Engineer: This site on the ATP synthase gamma chain mixes hydrophobic side chains with lysines and arginines, beside a glycine-rich loop. How does a binder cover the greasy surface while accommodating the charges?

The target is: MAGAKEIRSKIASVQNTQKITKAMEMVAASKMRKSQDRMAASRPYAETMRKVIGHLAHGNLEYKHPYLEDRDVKRVGYLVVSTDRGLCGGLNINLFKKLLAEMKTWTDKGVQCDLAMIGSKGVSFFNSVGGNVVAQVTGMGDNPSLSELIGPVKVMLQAYDEGRLDKLYIVSNKFINTMSQVPTISQLLPLPASDDDDLKHKSWDYLYEPDPKALLDTLLRRYVESQVYQGVVENLASEQAARMVAMKAATDNGGSLIKELQLVYNKARQASITQELTEIVSGAAAV

The starting 65-residue minibinder is: GGEMKVEISKNPKTGKLRVKVNLYPEDPDDFLEFEVELDGDILTFTDSDGDEYEVDLKKDESKKL

Structure prediction before any mutation:
């Protein structure tokens, strides 16, 4: 039996919860903006490397780098980016569902799948459902560094170099805007063709003196590392955006509940209000 | 549509409020747990990364401590 005093106490509890979820929303917004700034800051470096890679690959017709050529596919690798914390809606599970569907198409063809996990939610999920996890890193926080990512990337690149992988993908949530984050699987190796592979403007052929094969090898490895870093930072922006939305929804749901409880409170004060209203207030209610 | 679950208790060692938030009862792993101090419209808390924040809910301002 819920009385007016119990209803008033519930209202106060919901109001305090709203203050907390509002504060979490504000902090997530700040962290989201910082991740977007890191994305923007790293983009020109990655774009420049990709242009130089294209120039060197087209200018050196005698050398066919293994990262630029297709292979018969017997094994594929996935660098899977997930969060370390929850309260981000369906961000992780929607990504994992998309990945599992793609892995099934490979395994139905007899192709093996190897996983490298970035973030603890992915580690937990794939330990539960099963998967060949060959590397992992967790606990990088809201400001990951490239040095923290080198280990999992190196494991996958070494496997690729030794012929133990024939394709390599990054799996992450692409940040579109605050309201939209999209599960995405993107090919890292073999390196996809680029619009910047324009052969008419080969100004680099005339200017460089270094060993072009060694430079191309270094640039391809650095480019893959930069793409993983961008995916991780983009996924972190997506995490914070999803958390903002979840926290705002929690605050708004609290507001709706307070309105309903205030109505029930006013009716309960008349002492004639029946058990039916009491049962609604006691938490048997559905939203 | 499940009801949001919020559990609030007092940490006997620090005197701070412990808060656990679960938005979806069907997904018990989707929660955060943290400590807060609430003084009127000023909220101080440590987030899941260990960073401390002070939030002025009246001014809609936050700062990292």

Analyst: Every structure and outcome here is a computed prediction, untested by experiment.

Engineer: What do G1E, at the binder's N-terminus, and D60Y, in strand 6, do?

Analyst: They are predicted to weaken binding. Gly1 has no stable partner, and Asp60 only grazes target Lys22 and Met26. The variant cannot be placed reliably, so the cause is unclear.

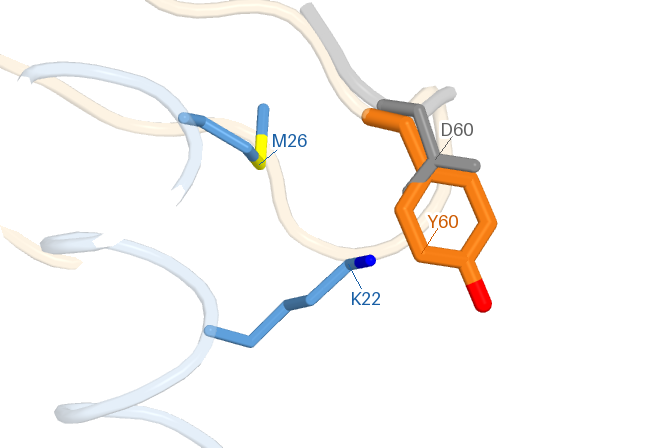
D60Y near target Lys22 and Met26, with the old side chain gray, the new one orange and target residues blue. Only one of the repeated predictions is pictured each time, with dashes for its possible hydrogen bonds; the text counts only contacts that most of the models share.

Engineer: And G1D with V55Y, in strand 5?

Analyst: The modelled interaction gets weaker. Val55 rests against target Ala23 and Met26, where tyrosine may be too bulky, but the new pose is uncertain and neither substitution is isolated.

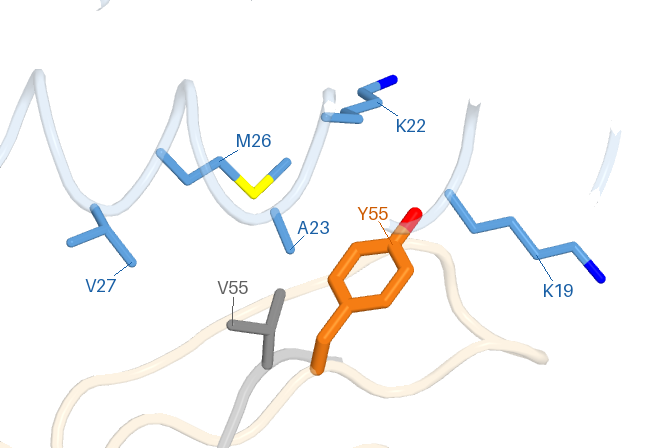
V55Y among target Lys19, Lys22, Ala23, Met26 and Val27.

Engineer: What about L23F in a loop and L43Q in strand 4?

Analyst: This pair is expected to hurt. Binder Leu23 contacts target Leu87 and Ala246, while Leu43 covers target Lys19, Ile20 and Ala23. Crowding or burial of a polar amide could be responsible, though no dependable pose emerges.

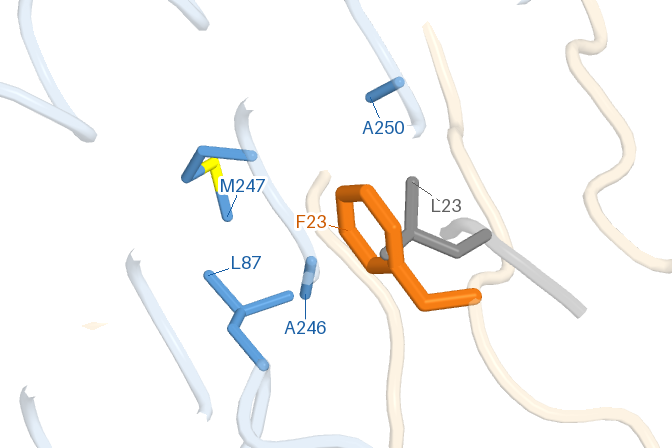
L23F beside target Leu87, Ala246, Met247 and Ala250.

Engineer: How does Y53I, in strand 5, fare?

Analyst: Predicted binding is about the same. Tyr53 lies against target Val27 and Lys31, whereas isoleucine only brushes Val27. A new salt bridge from binder Glu26 to target Lys97 may compensate.

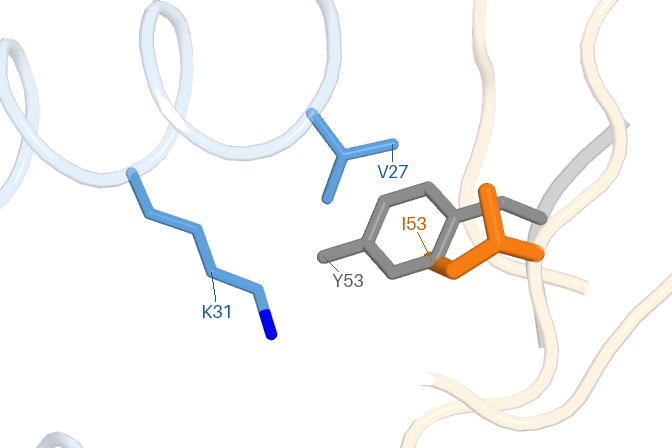
Y53I beside target Val27 and Lys31.

Engineer: And G1M alone?

Analyst: Little change is expected, although the variant's placement is doubtful. Gly1 has no lasting contact to lose. The starting design remains the running best.

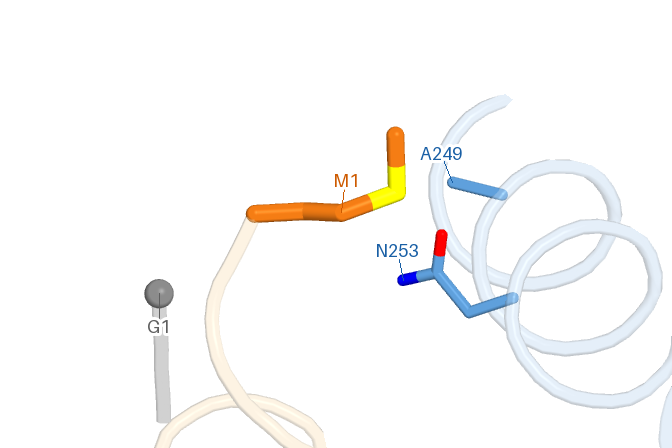
G1M laid onto the earlier design's pose, near target Ala249 and Asn253.

Engineer: What follows from D47E in strand 4 and S62V in strand 6?

Analyst: They are predicted to strengthen binding, and both enter the running best. The longer Glu47 keeps aspartate's salt bridge to target Lys31 and adds target Arg85, despite approaching the target's negative Asp142. Ser62 skims target Met26, whereas Val62 settles against Met26, Val27 and Ser30. Either charge pairing or added hydrophobic cover could explain the gain.

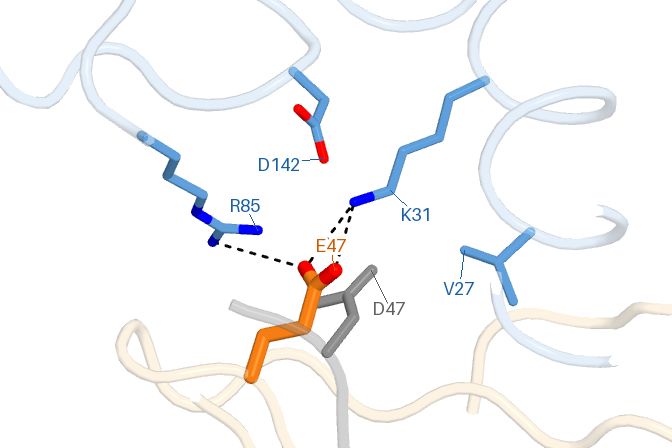
D47E among target Val27, Lys31, Arg85 and Asp142.

Engineer: What about F34V, in strand 3, with V55A?

Analyst: Together they are predicted to diminish binding. Phe34 covers target Ile20 and Met24, while valine finds no steady partner. Ala55 keeps target Ala23 but loses Met26. Shortening both side chains probably leaves the helix less well covered.

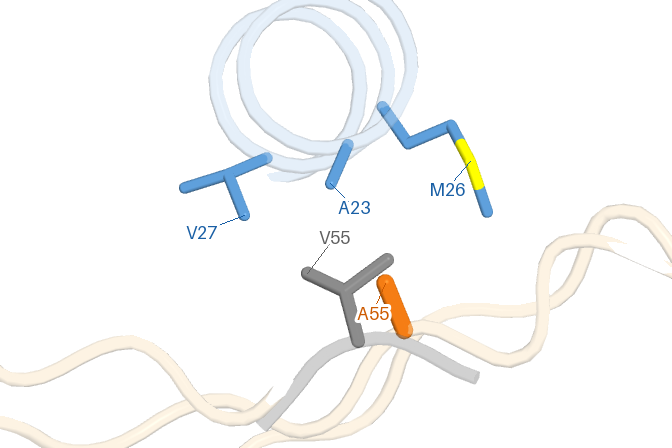
V55A beside target Ala23, Met26 and Val27.

Engineer: And F45I, in strand 4?

Analyst: The modelled interaction gets much stronger, making this the running best. Both side chains touch target Ala23 and Met24, so the contacts alone do not explain so large a gain. The smaller, branched isoleucine may let the sheet seat better; binder Val21 also shifts from target Met24 to Met247.

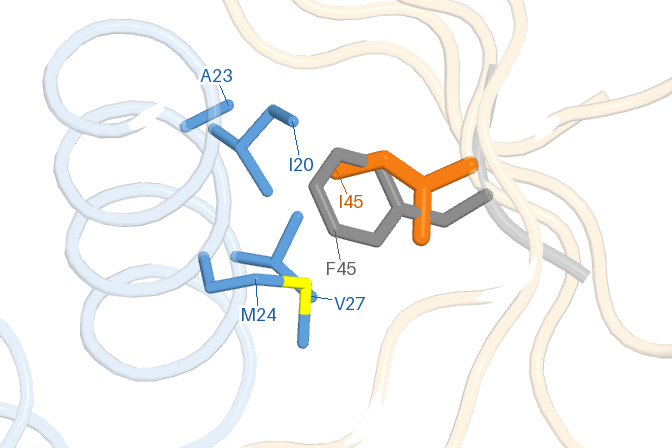
F45I facing target Ile20, Ala23, Met24 and Val27.

Engineer: What do V21M, in strand 2, and L23A do?

Analyst: They are expected to help, and both carry forward. Met21 retains valine's contacts with target Leu87 and Met247, while binder Ala23 gives up most of leucine's contact with Leu87. Elsewhere, binder Met4 reaches Leu87, binder Tyr24 meets target Gly90, and binder Asp30 gains a backbone-to-backbone hydrogen bond with Leu87. Redistributing bulk may let the loops fit together more closely.

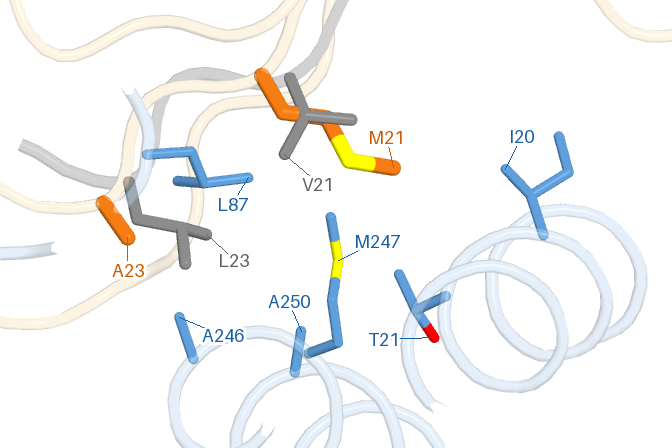
V21M and L23A near target Ile20, Leu87, Ala246 and Met247.

Engineer: How about the loop substitution D49E?

Analyst: Computed binding hardly moves, so Asp49 stays. Its salt bridge with target Arg85 dwindles to a glancing contact with glutamate, suggesting that this bridge is dispensable.

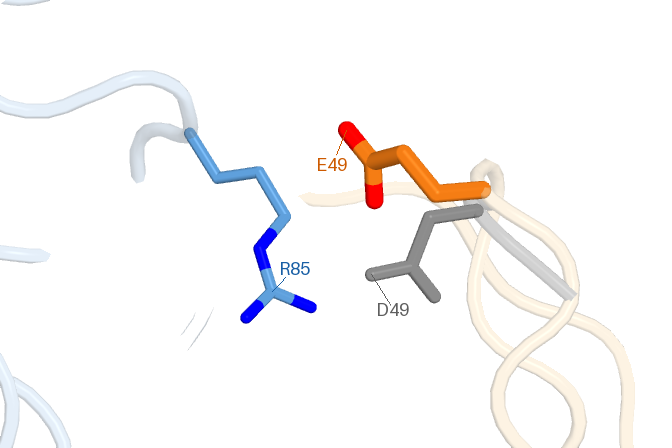
D49E beside target Arg85.

Engineer: And D56F in strand 5, with L57D in the following loop?

Analyst: That round is predicted to weaken binding. Either residue at binder position 56 only skims target Met26. Leu57, however, lies along target Lys19, Lys22 and Ala23, while aspartate scarcely reaches Lys22. Lysine has a hydrocarbon stem, and losing cover there plausibly matters, though the substitutions are not separated.

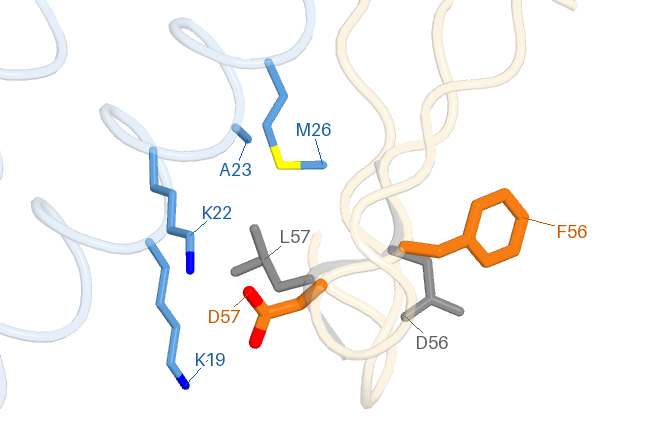
L57D and D56F near target Lys19, Lys22, Ala23 and Met26.

Engineer: What about N22Y in strand 2 and Y24Q in the adjoining loop?

Analyst: The modelled interaction stays level, and neither is kept. Binder position 22 remains marginal to target Leu87. Gln24 loses tyrosine's contacts with target Gly89 and Gly90, perhaps offset by binder Val19 regaining target Ile20.

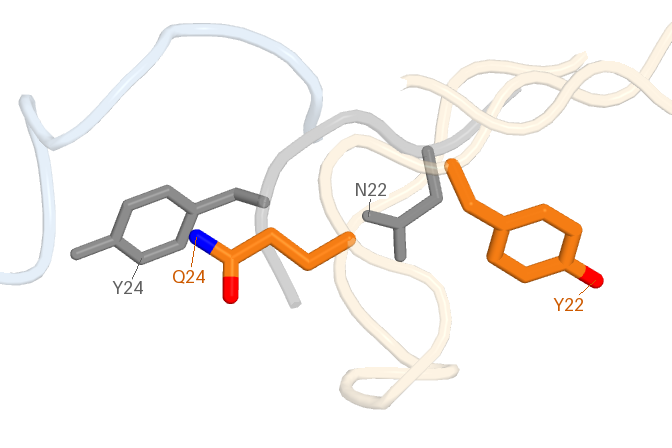
Y24Q and N22Y, with the old binder laid onto the new pose and no target residue near enough to draw.

Engineer: What happens with E47Q plus E61W, in strand 6?

Analyst: No real change is predicted, so the running best stands. Gln47 replaces the salt bridges to target Lys31 and Arg85 with hydrogen bonds and removes a like charge near target Asp142, possibly an even trade. Trp61, like glutamate, hardly reaches target Met26.

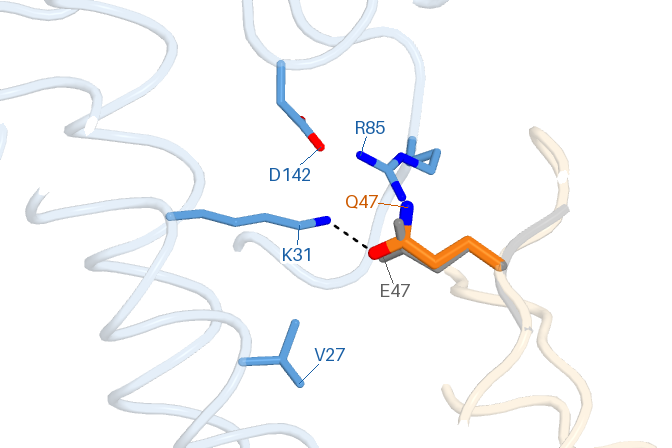
E47Q among target Val27, Lys31, Arg85 and Asp142.

Engineer: And L38Q in strand 3, with L65I at the C-terminus?

Analyst: The pair is expected to be neutral and is not retained. Leu38 leans on target Lys19 and Ile20, whereas glutamine only brushes Asn16 and Lys19. Binder Asp41 also loses its salt bridge to Lys19, and binder position 65 stays unengaged. The contacts do not explain why these losses cost so little.

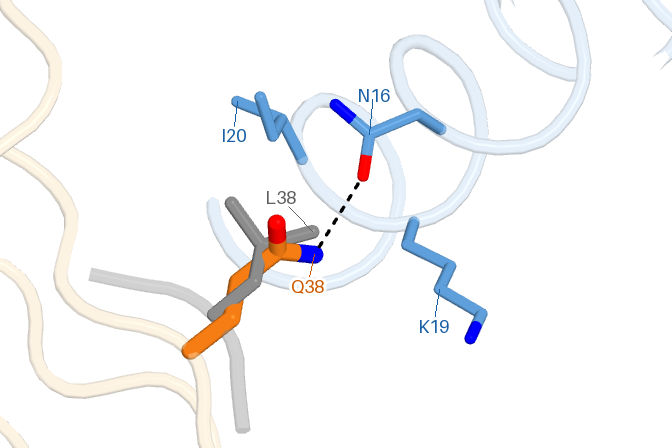
L38Q near target Asn16, Lys19 and Ile20.

Engineer: How does L43I compare?

Analyst: Predicted binding holds steady, and Leu43 stays. Isoleucine keeps target Lys19 and Ala23 but loses Ile20; similar size and hydrophobicity probably suffice.

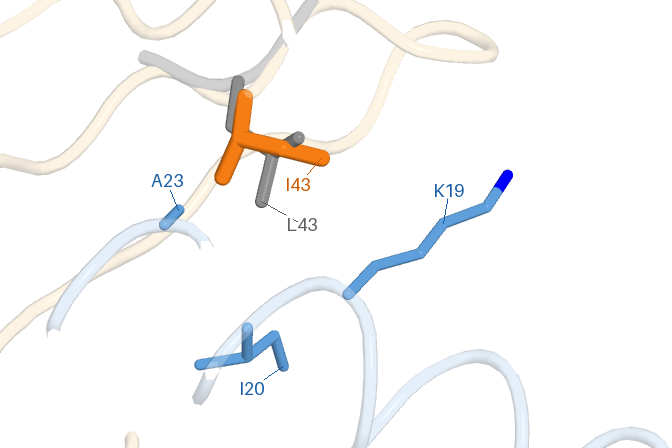
L43I facing target Lys19, Ile20 and Ala23.

Engineer: What about Y24F together with F34V?

Analyst: The modelled interaction is essentially unchanged, and neither carries forward. Phe24 keeps target Gly89 and Gly90 and adds Ile93, while Val34 holds target Met24 but loses Ile20. These effects may cancel, but a ring at binder position 34 appears optional in this setting.

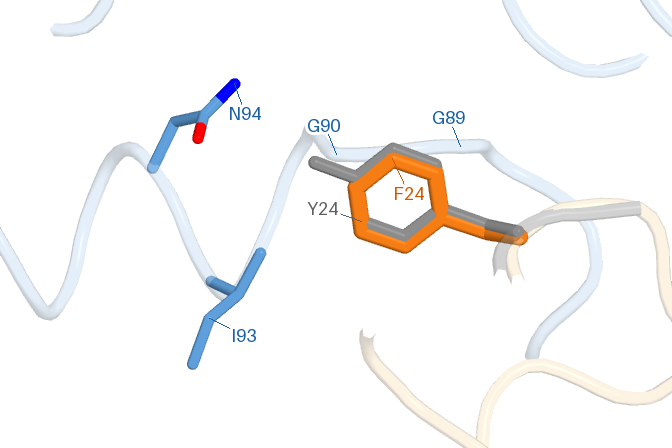
Y24F beside target Gly89, Gly90, Ile93 and Asn94.

Engineer: And M21V with A23I?

Analyst: They are expected to hurt. Val21 still meets target Leu87 and Met247, and Ile23 touches target Leu87 and Ala246 more fully than alanine does. Yet binder Met4 loses Leu87, binder Tyr24 loses target Gly90, and binder Asp30 loses its backbone-to-backbone bond. This reverses the gains seen with V21M and L23A, supporting the inference that those residues together leave a better fit for their neighbours.

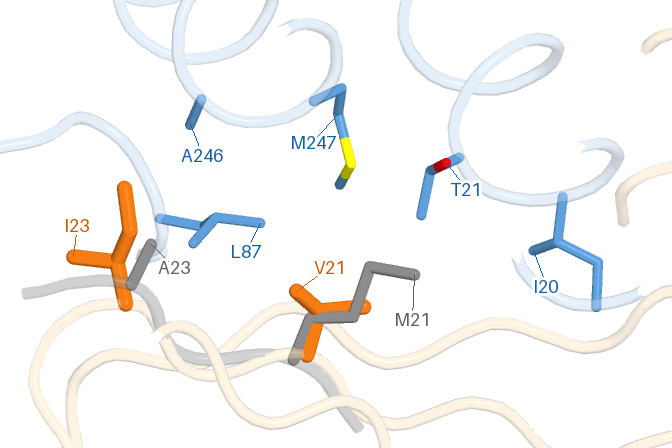
M21V and A23I near target Ile20, Leu87, Ala246 and Met247.

Engineer: Which design is best overall?

Analyst: The one carrying V21M, L23A, F45I, D47E and S62V. It has a confidently modelled interface and is predicted to bind far more strongly than the start.

Its sequence is: GGEMKVEISKNPKTGKLRVKMNAYPEDPDDFLEFEVELDGDILTITESDGDEYEVDLKKDEVKKL

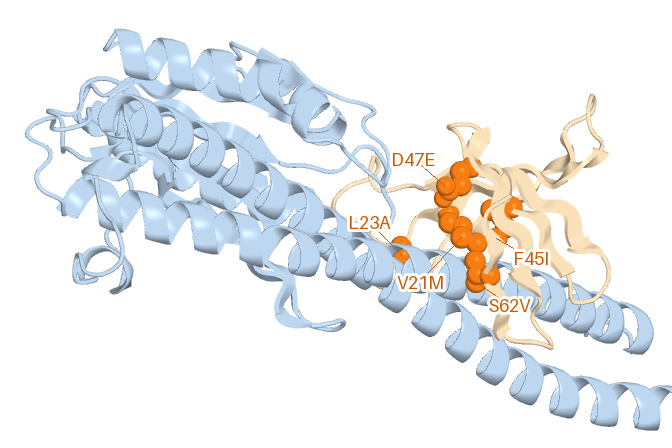
The final complex, with the target pale blue, the binder pale orange and side chains that differ from the start as orange spheres.

Engineer: So what does this target want from a binder?

Analyst: The predictions favor a hydrophobic sheet face along the target helix from Lys19 to Val27. On the binder, isoleucine at 45 has the clearest individual support, surrounded by Phe34 and aliphatic side chains at 43, 55, 57 and 62.

Around target Leu87, they favor binder Met21 paired with a small Ala23, and binder Asp30 hydrogen-bonding to the target loop's backbone. Between target Lys31 and Arg85, binder position 47 suits a long polar side chain, with glutamate and glutamine appearing comparable.

They disfavor variants with polar residues at binder positions 43 or 57, a much larger or smaller residue at 55, or valine at 21 beside a bulky residue at 23. Each of those warnings rests on paired substitutions, so individual blame remains uncertain.